# Nanobody variants against a bacterial DUF3862 domain-containing protein

Target, a bacterial DUF3862 domain-containing protein: MKHILLGGLIALLLTGCGKLNRENYDKLKMGISYAEASSILGKAERCDDALGTTSCIWGDEGKNIKIRFIADKATFFSSEGIN

Starting nanobody, numbered sequentially along the chain: EVQLVESGGGVVQPGGSLRLSCAASGFTFSDYYMYWYRQAAGIERELIASINPGGYTVYVDSVKGRFTISRDNSENTMYLQMNSLRAEDTGLYYCARERGPLGEAIFWDRGDWLYWGQGTLVTVSS

This is the structural model for those sequences.
Amino acid sequence: MKHILLGGLIALLLTGCGKLNRENYDKLKMGISYAEASSILGKAERCDDALGTTSCIWGDEGKNIKIRFIADKATFFSSEGIN
Amino acid sequence: EVQLVESGGGVVQPGGSLRLSCAASGFTFSDYYMYWYRQAAGIERELIASINPGGYTVYVDSVKGRFTISRDNSENTMYLQMNSLRAEDTGLYYCARERGPLGEAIFWDRGDWLYWGQGTLVTVSS
Repeated sequence: MKHILLGGLIALLLTGCGKLNRENYDKLKMGISYAEASSILGKAERCDDALGTTSCIWGDEGKNIKIRFIADKATFFSSEGIN
Repeated sequence: EVQLVESGGGVVQPGGSLRLSCAASGFTFSDYYMYWYRQAAGIERELIASINPGGYTVYVDSVKGRFTISRDNSENTMYLQMNSLRAEDTGLYYCARERGPLGEAIFWDRGDWLYWGQGTLVTVSS
């Protein structure tokens, strides 16, 4: 278990559920970097590397934004629970 | 049943070209992110390029400018045009499909999230 539960709780409070909204989601464009995504959404709650990709999630199972990066370029976006 | 069949591999001299194909069946090809990976002897598979359903492409630096990924959704086929081939490009080339269609969340799944073809061998040698 590599996620930092206490750090994750602090990160949730600092990044806030308020950044997970339609306005911010609509700012995400194909090809943006993690740094650019983070400037919009804050630090990702969790990122996992697999098979040359990095998959990051902001939020939780009920309200989230998910981005997949290849070569530090966003190639995939999804959201759940975003108004 | 999902099937991915690579073809087009062979022996080519440095500086040469090859075009790989990945024939897909058993799913709605136009809905899926697709990938090319390669594997040289003794090392892990390396992602080299991806293409989304709308045709957006990403390449790793080692192949950028030399390789072109494309798809023909009417033929359920993905391609990899490889130009200016080098000895270090030698390896097995695999096509791979994203586990779920657009927006499927597999971030919590610790298993294999890609479906793989069998691979086609590319040898760059003089």

All structures and binding outcomes described here are computed, not measured.

Mutant 1. N52F and G103W enlarge two binder residues: Asn52 in CDR2, which grazes target Met30 and Thr75, and Gly103 in CDR3, which grazes target Phe76. Affinity is estimated to be lower than that of the parent sequence, the best design so far, which is kept until a mutant outranks it. Phe52 rests against Met30 and Thr75, Trp103 adds little contact, and binder Trp113 leaves target Ala50. Either ring may be too bulky for its place.

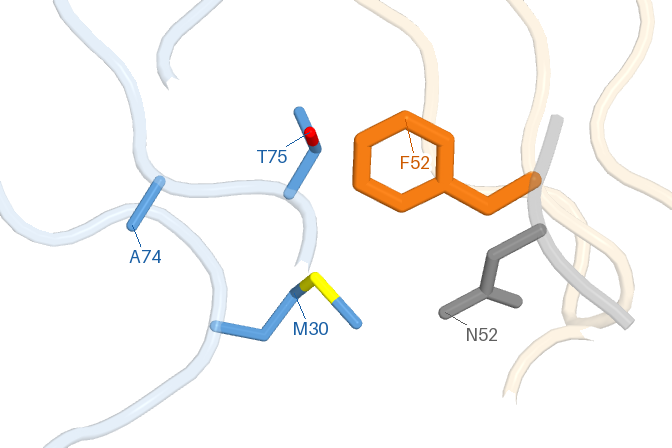
N52F near target Met30 and Thr75, with the old side chain gray, the new one orange and target residues blue. These views use one predicted model apiece and draw its polar contacts as dashes; the text follows the consensus of the predictions, so the two can differ.

Mutant 2. S50R and Y59F alter CDR2, where Ser50 lightly touches target Ile70 and Thr75, and Tyr59 brushes target Ala71. The pair is predicted to compromise affinity. The mutant cannot be placed reliably on the target. A long, charged arginine plausibly fits poorly beside the nonpolar Ile70, though Y59F may share the blame.

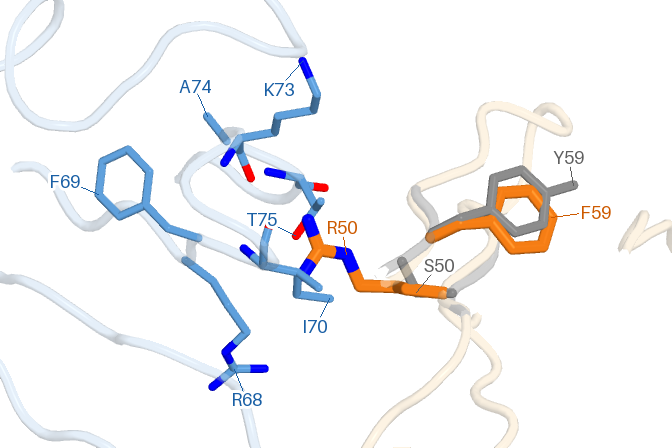
S50R and Y59F laid onto the parent's pose, near target Arg68, Ile70 and Thr75.

Mutant 3. A105D and W108Y fall in CDR3, where Ala105 has no stable contact and Trp108 lies against target Arg46 and Ile57. Upon these replacements, the complex is predicted to form about as readily. Neither new residue holds the target, but binder Ile106 now meets target Ser55 and Lys66, with a backbone hydrogen bond to Ser55. This may offset the lost tryptophan contacts.

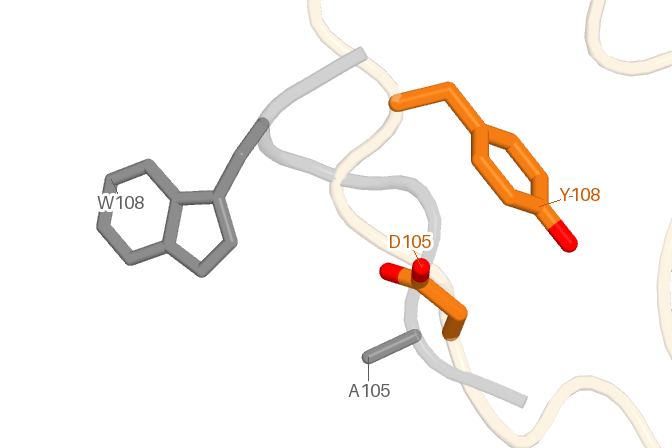
W108Y and A105D, with the old binder laid onto the new pose.

Mutant 4. N52G removes the binder side chain grazing target Met30 and Thr75, and W113V shrinks a CDR3 residue covering target Ala50, Leu51 and Thr53. What this does to predicted binding is essentially nothing. Both positions lose contact, while binder Asp112 reaches Ala50 and forms a salt bridge with target Arg68, suggesting that CDR3 can compensate through neighboring residues.

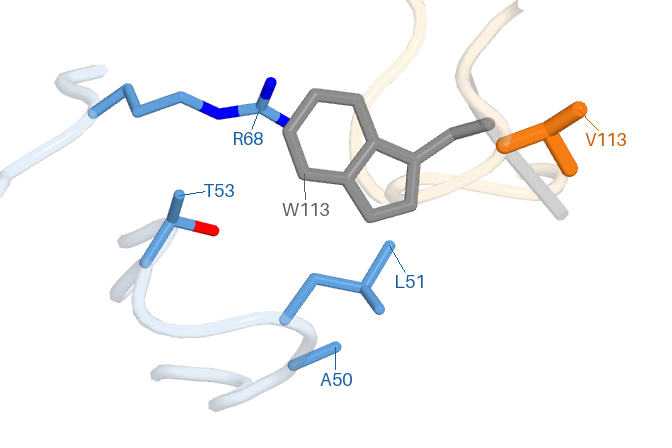
W113V beside target Ala50, Leu51, Thr53 and Arg68.

Mutant 5. Y56D, E98P and E104G come together. Tyr56 in CDR2 rests on target Met30 and Thr75; in CDR3, Glu98 forms a salt bridge with target Arg68 and Glu104 has no regular partner. If these go ahead, the parent sequence is expected to be by far the better binder. No dependable pose emerges. Lost aromatic packing, the lost ion pair and proline's backbone constraint could all contribute.

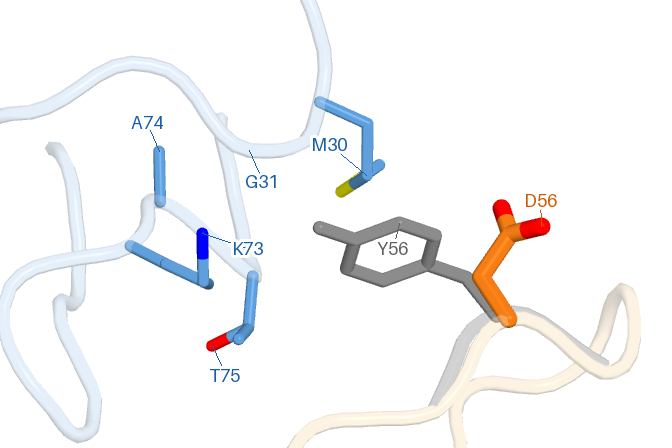
Y56D laid onto the parent's pose, near target Met30, Gly31 and Thr75.

Mutant 6. Y56S and E98G remove the binder's ring on target Met30 and Thr75 and its salt bridge to target Arg68. Affinity is estimated to be far lower than that of the parent sequence. The binding geometry is unresolved, but serine and glycine are probably too small to replace either interaction.

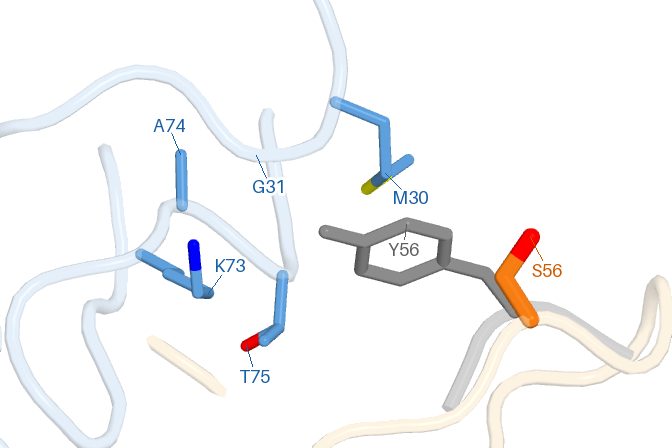
Y56S superposed on the parent's pose, with target Met30, Gly31 and Thr75.

Mutant 7. Y56D replaces the binder tyrosine on target Met30 and Thr75, while I106L changes a CDR3 residue skimming target Arg68. The pair is predicted to weaken affinity. Asp56 still meets Met30, but the nanobody shifts, and binder Tyr33 and Tyr37 lose their hydrogen bonds to the backbone of target Thr75 and Leu51, respectively. Since Glu98 is intact and I106L is conservative, putting a charge in place of the ring beside methionine is the likelier cause.

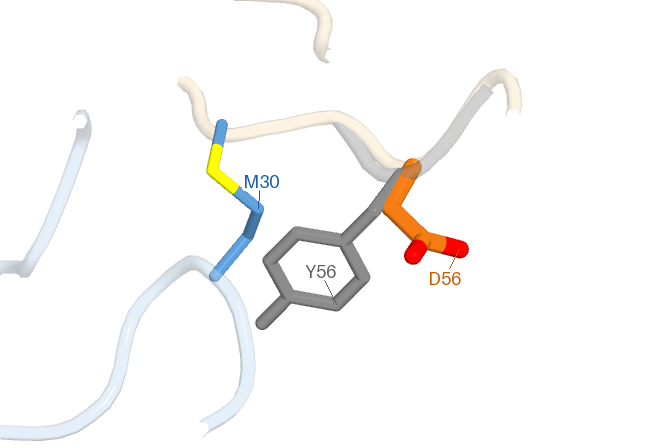
Y56D beside target Met30, with the old binder laid onto the new pose.

Mutant 8. Y33T, Y56G and E98Y span all three CDRs. Binder Tyr33 lies against target Thr75 and Phe76 and hydrogen-bonds to the Thr75 backbone, Tyr56 covers target Met30 and Thr75, and Glu98 pairs with target Arg68. Upon these replacements, the complex is predicted to form far less readily. No credible placement is found, perhaps because so many interactions are disturbed at once.

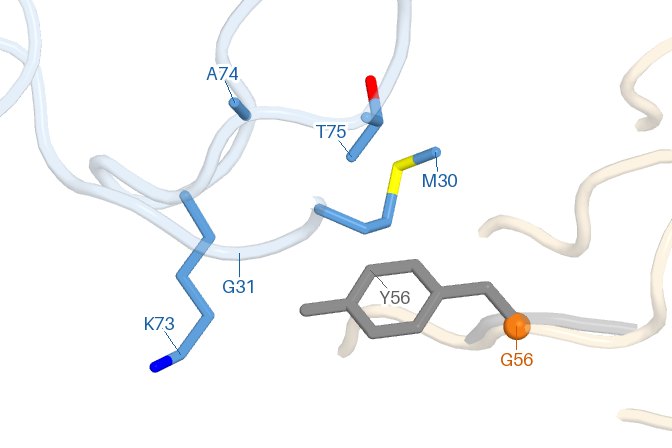
Y56G laid onto the parent's pose, near target Met30, Lys73 and Thr75.

Mutant 9. Y56R and W113Q exchange binder aromatics for polar residues, Tyr56 on target Met30 and Thr75, and Trp113 on target Ala50, Leu51 and Thr53. The effect on predicted binding is to reduce it sharply. The pose is uncertain. Because mutant 4 tolerates losing Trp113, suspicion falls mainly on Arg56.

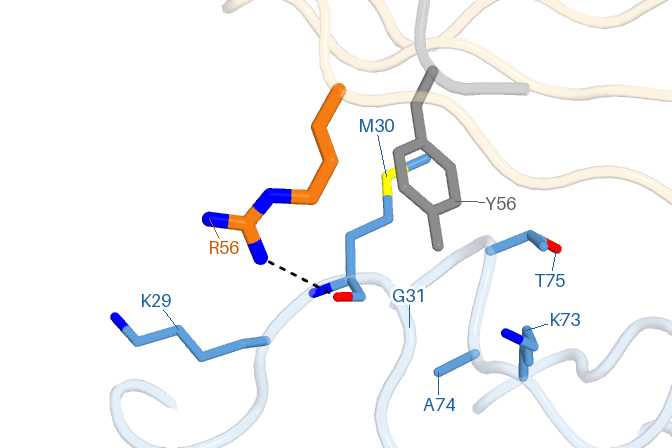
Y56R near target Lys29, Met30 and Thr75.

Mutant 10. E98D shortens the binder's acidic partner for target Arg68, and W108F trims the ring lying on target Arg46 and Ile57. If both go ahead, the parent sequence is expected to be matched as a binder. Asp98 keeps the salt bridge, while Phe108 keeps both contacts and adds target Asp48. Conserving charge and aromatic character appears sufficient here.

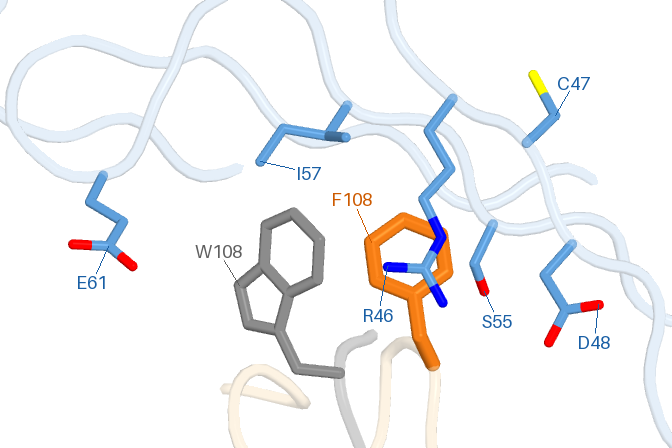
W108F among target Arg46, Asp48 and Ile57.

Mutant 11. Y33M and E98V put nonpolar residues where the binder contacts target Thr75 and Phe76 and pairs with target Arg68. Affinity is estimated to be close to that of the parent sequence. Met33 retains the packing without the hydrogen bond, and Val98 only brushes Arg68. Neither polar interaction seems essential, which points toward Tyr56 in the losses of mutants 5, 6 and 8.

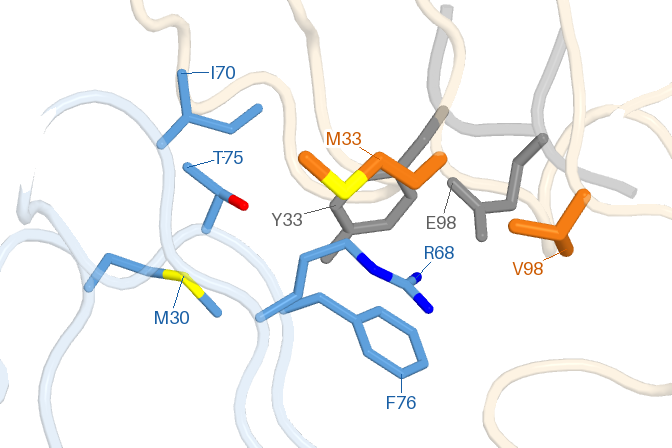
Y33M and E98V with target Arg68, Thr75 and Phe76.

Mutant 12. Y33H changes the CDR1 ring on target Thr75 and Phe76, and D112I replaces a CDR3 aspartate with no lasting contact. The pair is predicted to boost affinity, and this mutant becomes the parent sequence. His33 packs against Phe76 without the hydrogen bond to Thr75, Ile112 grazes target Leu51, and binder Phe107 gains target Ile57. A nonpolar residue near Leu51 may help, but these modest contacts do not clearly explain the gain.

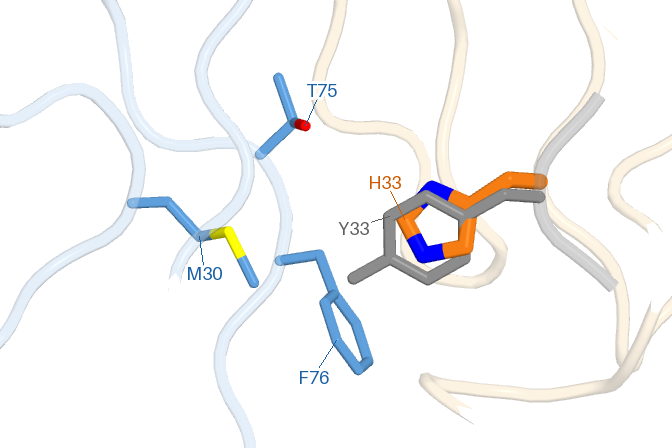
Y33H beside target Met30, Thr75 and Phe76.

Mutant 13. V58F enlarges a CDR2 valine seated on target Ile70, Lys73 and Thr75, and R110Y replaces a CDR3 arginine skimming target Asp48, Asp49 and Ala50. With both in place, the complex is predicted to form less readily. Phe58 adds target Ala71, but binder Tyr35 loses Ile70 and Tyr110 finds no partner. The ring may crowd the Ile70 patch, or the arginine's attraction to the aspartates may be missed.

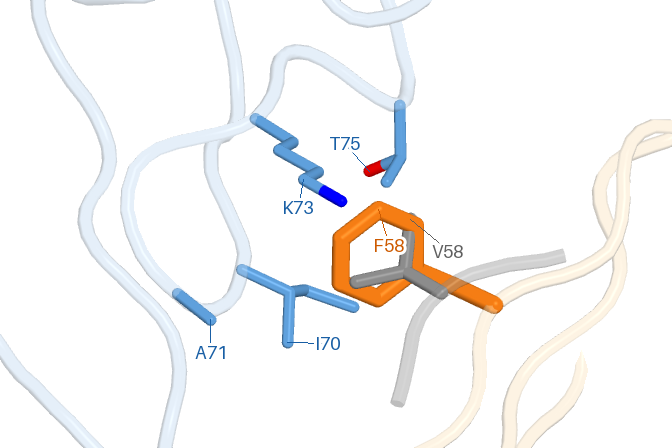
V58F against target Ile70, Ala71, Lys73 and Thr75.

Mutant 14. N52A shortens the binder residue grazing target Met30 and Thr75, and I106N replaces an isoleucine that now rests on target Arg68 and Phe76. The effect on predicted binding is negligible. Neither new residue engages the target, and binder Phe107 loses target Ile57, so these contacts appear dispensable.

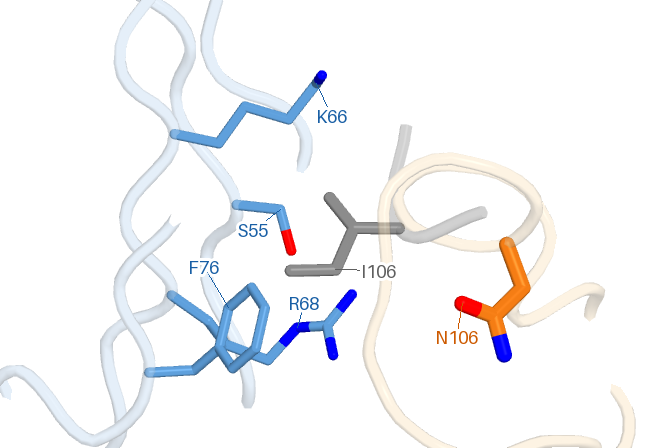
I106N near target Lys66, Arg68 and Phe76.

Mutant 15. N52L and W108F replace binder Asn52, still just touching target Met30 and Thr75, and Trp108, which has no stable contact in this parent sequence. With both made, the parent sequence is expected to be outperformed, and the mutant takes its place. Leu52 settles on Met30 and Thr75, Phe108 meets target Ile57 and Lys66, and binder Phe107 trades Ile57 for target Arg68 and Phe76. Leucine may offer nonpolar surface without phenylalanine's rigid bulk, although its share of the gain is not isolated.

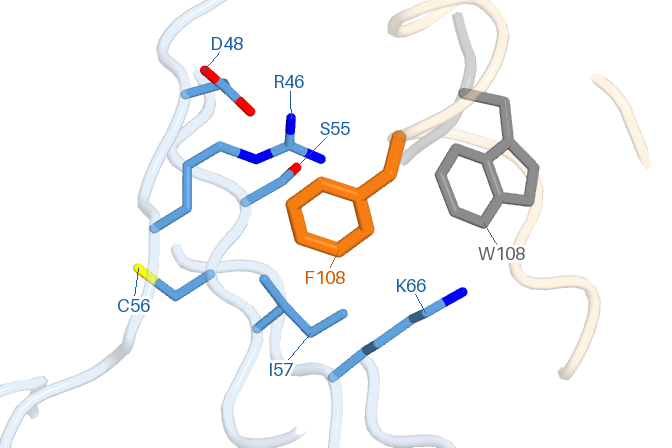
W108F with target Ser55, Ile57 and Lys66.

Mutant 16. Y56P replaces the binder tyrosine now lying on target Met30 and Gly31, and E104D shortens a CDR3 residue brushing target Phe76. Affinity is estimated to be far below that of the parent sequence. Pro56 loses contact, and binder Val58 leaves target Lys73. Asp104 forms a salt bridge with target Lys66 but also approaches the like-charged target Glu80. The new ion pair probably cannot repay the missing ring, and proline may distort CDR2.

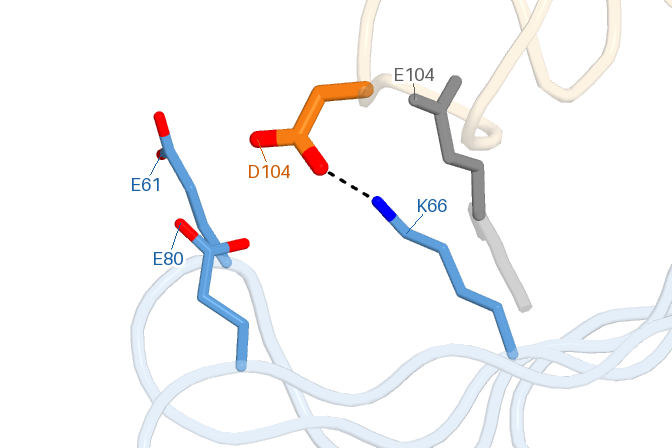
E104D near target Lys66 and Glu80, with the old binder laid onto the new pose.

Mutant 17. Y56D and F108L remove the binder rings on target Met30 and Gly31 and on target Ile57 and Lys66, respectively. The pair is predicted to compromise affinity severely. Asp56 scarcely reaches Met30, and Leu108 disengages. Losing packing in both CDR2 and CDR3 may explain the size of the drop.

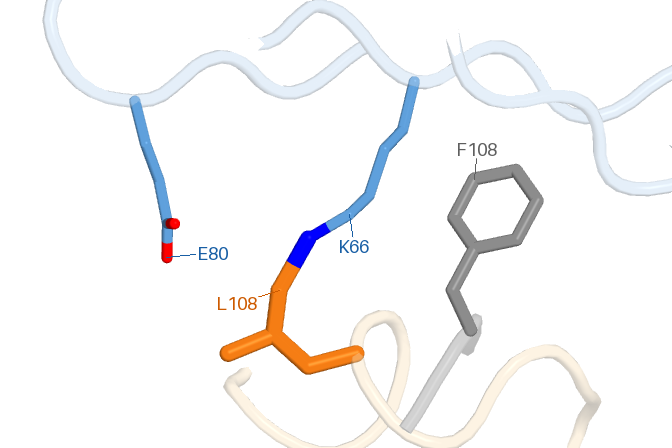
F108L near target Lys66 and Glu80, with the old binder superposed on the new pose.

Mutant 18. H33Y, A105I and I112V alter CDR1 and CDR3. Here His33 grazes target Ile70 and Thr75, Ala105 grazes target Lys66 and Phe76, and Ile112 rests on target Ala50, Leu51 and Arg68. Upon these replacements, the complex is predicted to form more readily, and all three are carried forward. Tyr33 lies against Ile70 and Thr75 and regains its hydrogen bond to the Thr75 backbone, while Ile105 presses on Phe76. Together these gains plausibly outweigh the contacts that Val112 gives up.

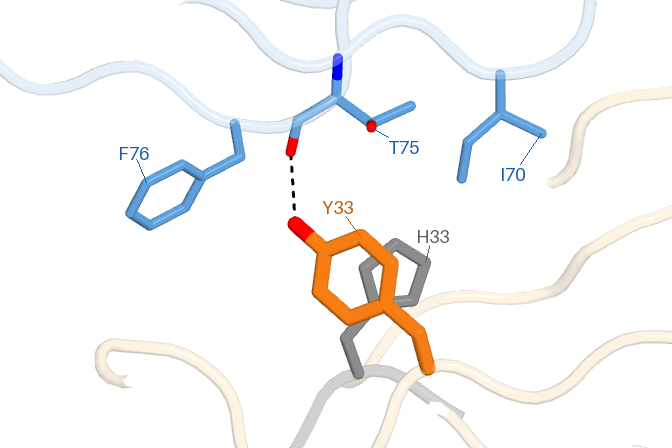
H33Y beside target Ile70, Thr75 and Phe76.

Mutant 19. I105A shortens the binder side chain on target Phe76, and F108Y adds a hydroxyl to a ring now spanning target Arg46, Asp48, Ser55, Cys56 and Ile57. This does essentially nothing to predicted binding, and the parent sequence stays. Ala105 loses contact and Tyr108 only brushes target Lys66, but binder Phe107 gains Ile57 and Val112 gains target Ala50. CDR3 again seems to redistribute its contacts.

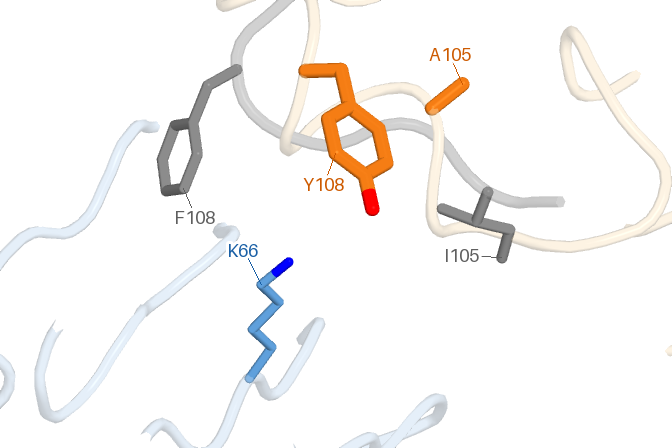
F108Y and I105A with target Lys66, the old binder laid onto the new pose.

The best design overall is mutant 18: EVQLVESGGGVVQPGGSLRLSCAASGFTFSDYYMYWYRQAAGIERELIASILPGGYTVYVDSVKGRFTISRDNSENTMYLQMNSLRAEDTGLYYCARERGPLGEIIFFDRGVWLYWGQGTLVTVSS

It differs from the start by N52L, A105I, W108F and D112V. Its predicted binding is far better, with moderate confidence in the modelled interface.

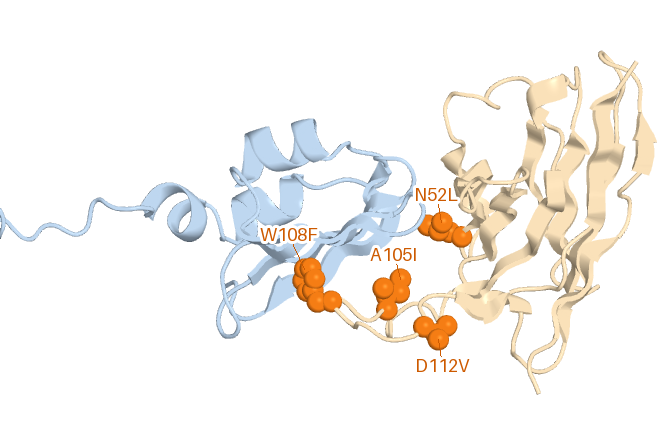
The final complex, with the target pale blue, the binder pale orange and side chains that differ from the start as orange spheres.

The predictions favor aromatic and nonpolar packing across the target's strands and adjoining loops. The clearest preference is for binder Tyr56 against target Met30: every mutant replacing it fares worse, although none changes it alone. Nearby at binder position 52, leucine accompanies a gain, glycine and alanine no change, and phenylalanine a loss. In the best design, binder Tyr33, Tyr35, Ser50 and Val58 surround target Ile70, while Tyr33 and framework Tyr37 hydrogen-bond to the target backbone. Position 33 also accepts methionine or histidine.

In CDR3, the favored arrangement places Ile105 and Phe107 on target Phe76, Phe108 across the strands bearing target Arg46 and Ile57, and Glu98 and Trp113 at target Arg68. This loop is more forgiving, since the salt bridge and several packing contacts can be lost at little predicted cost. The choices to avoid, each judged alongside other replacements, lie mostly in CDR2: small, charged or proline residues at 56, arginine at 50, and phenylalanine at 52 or 58.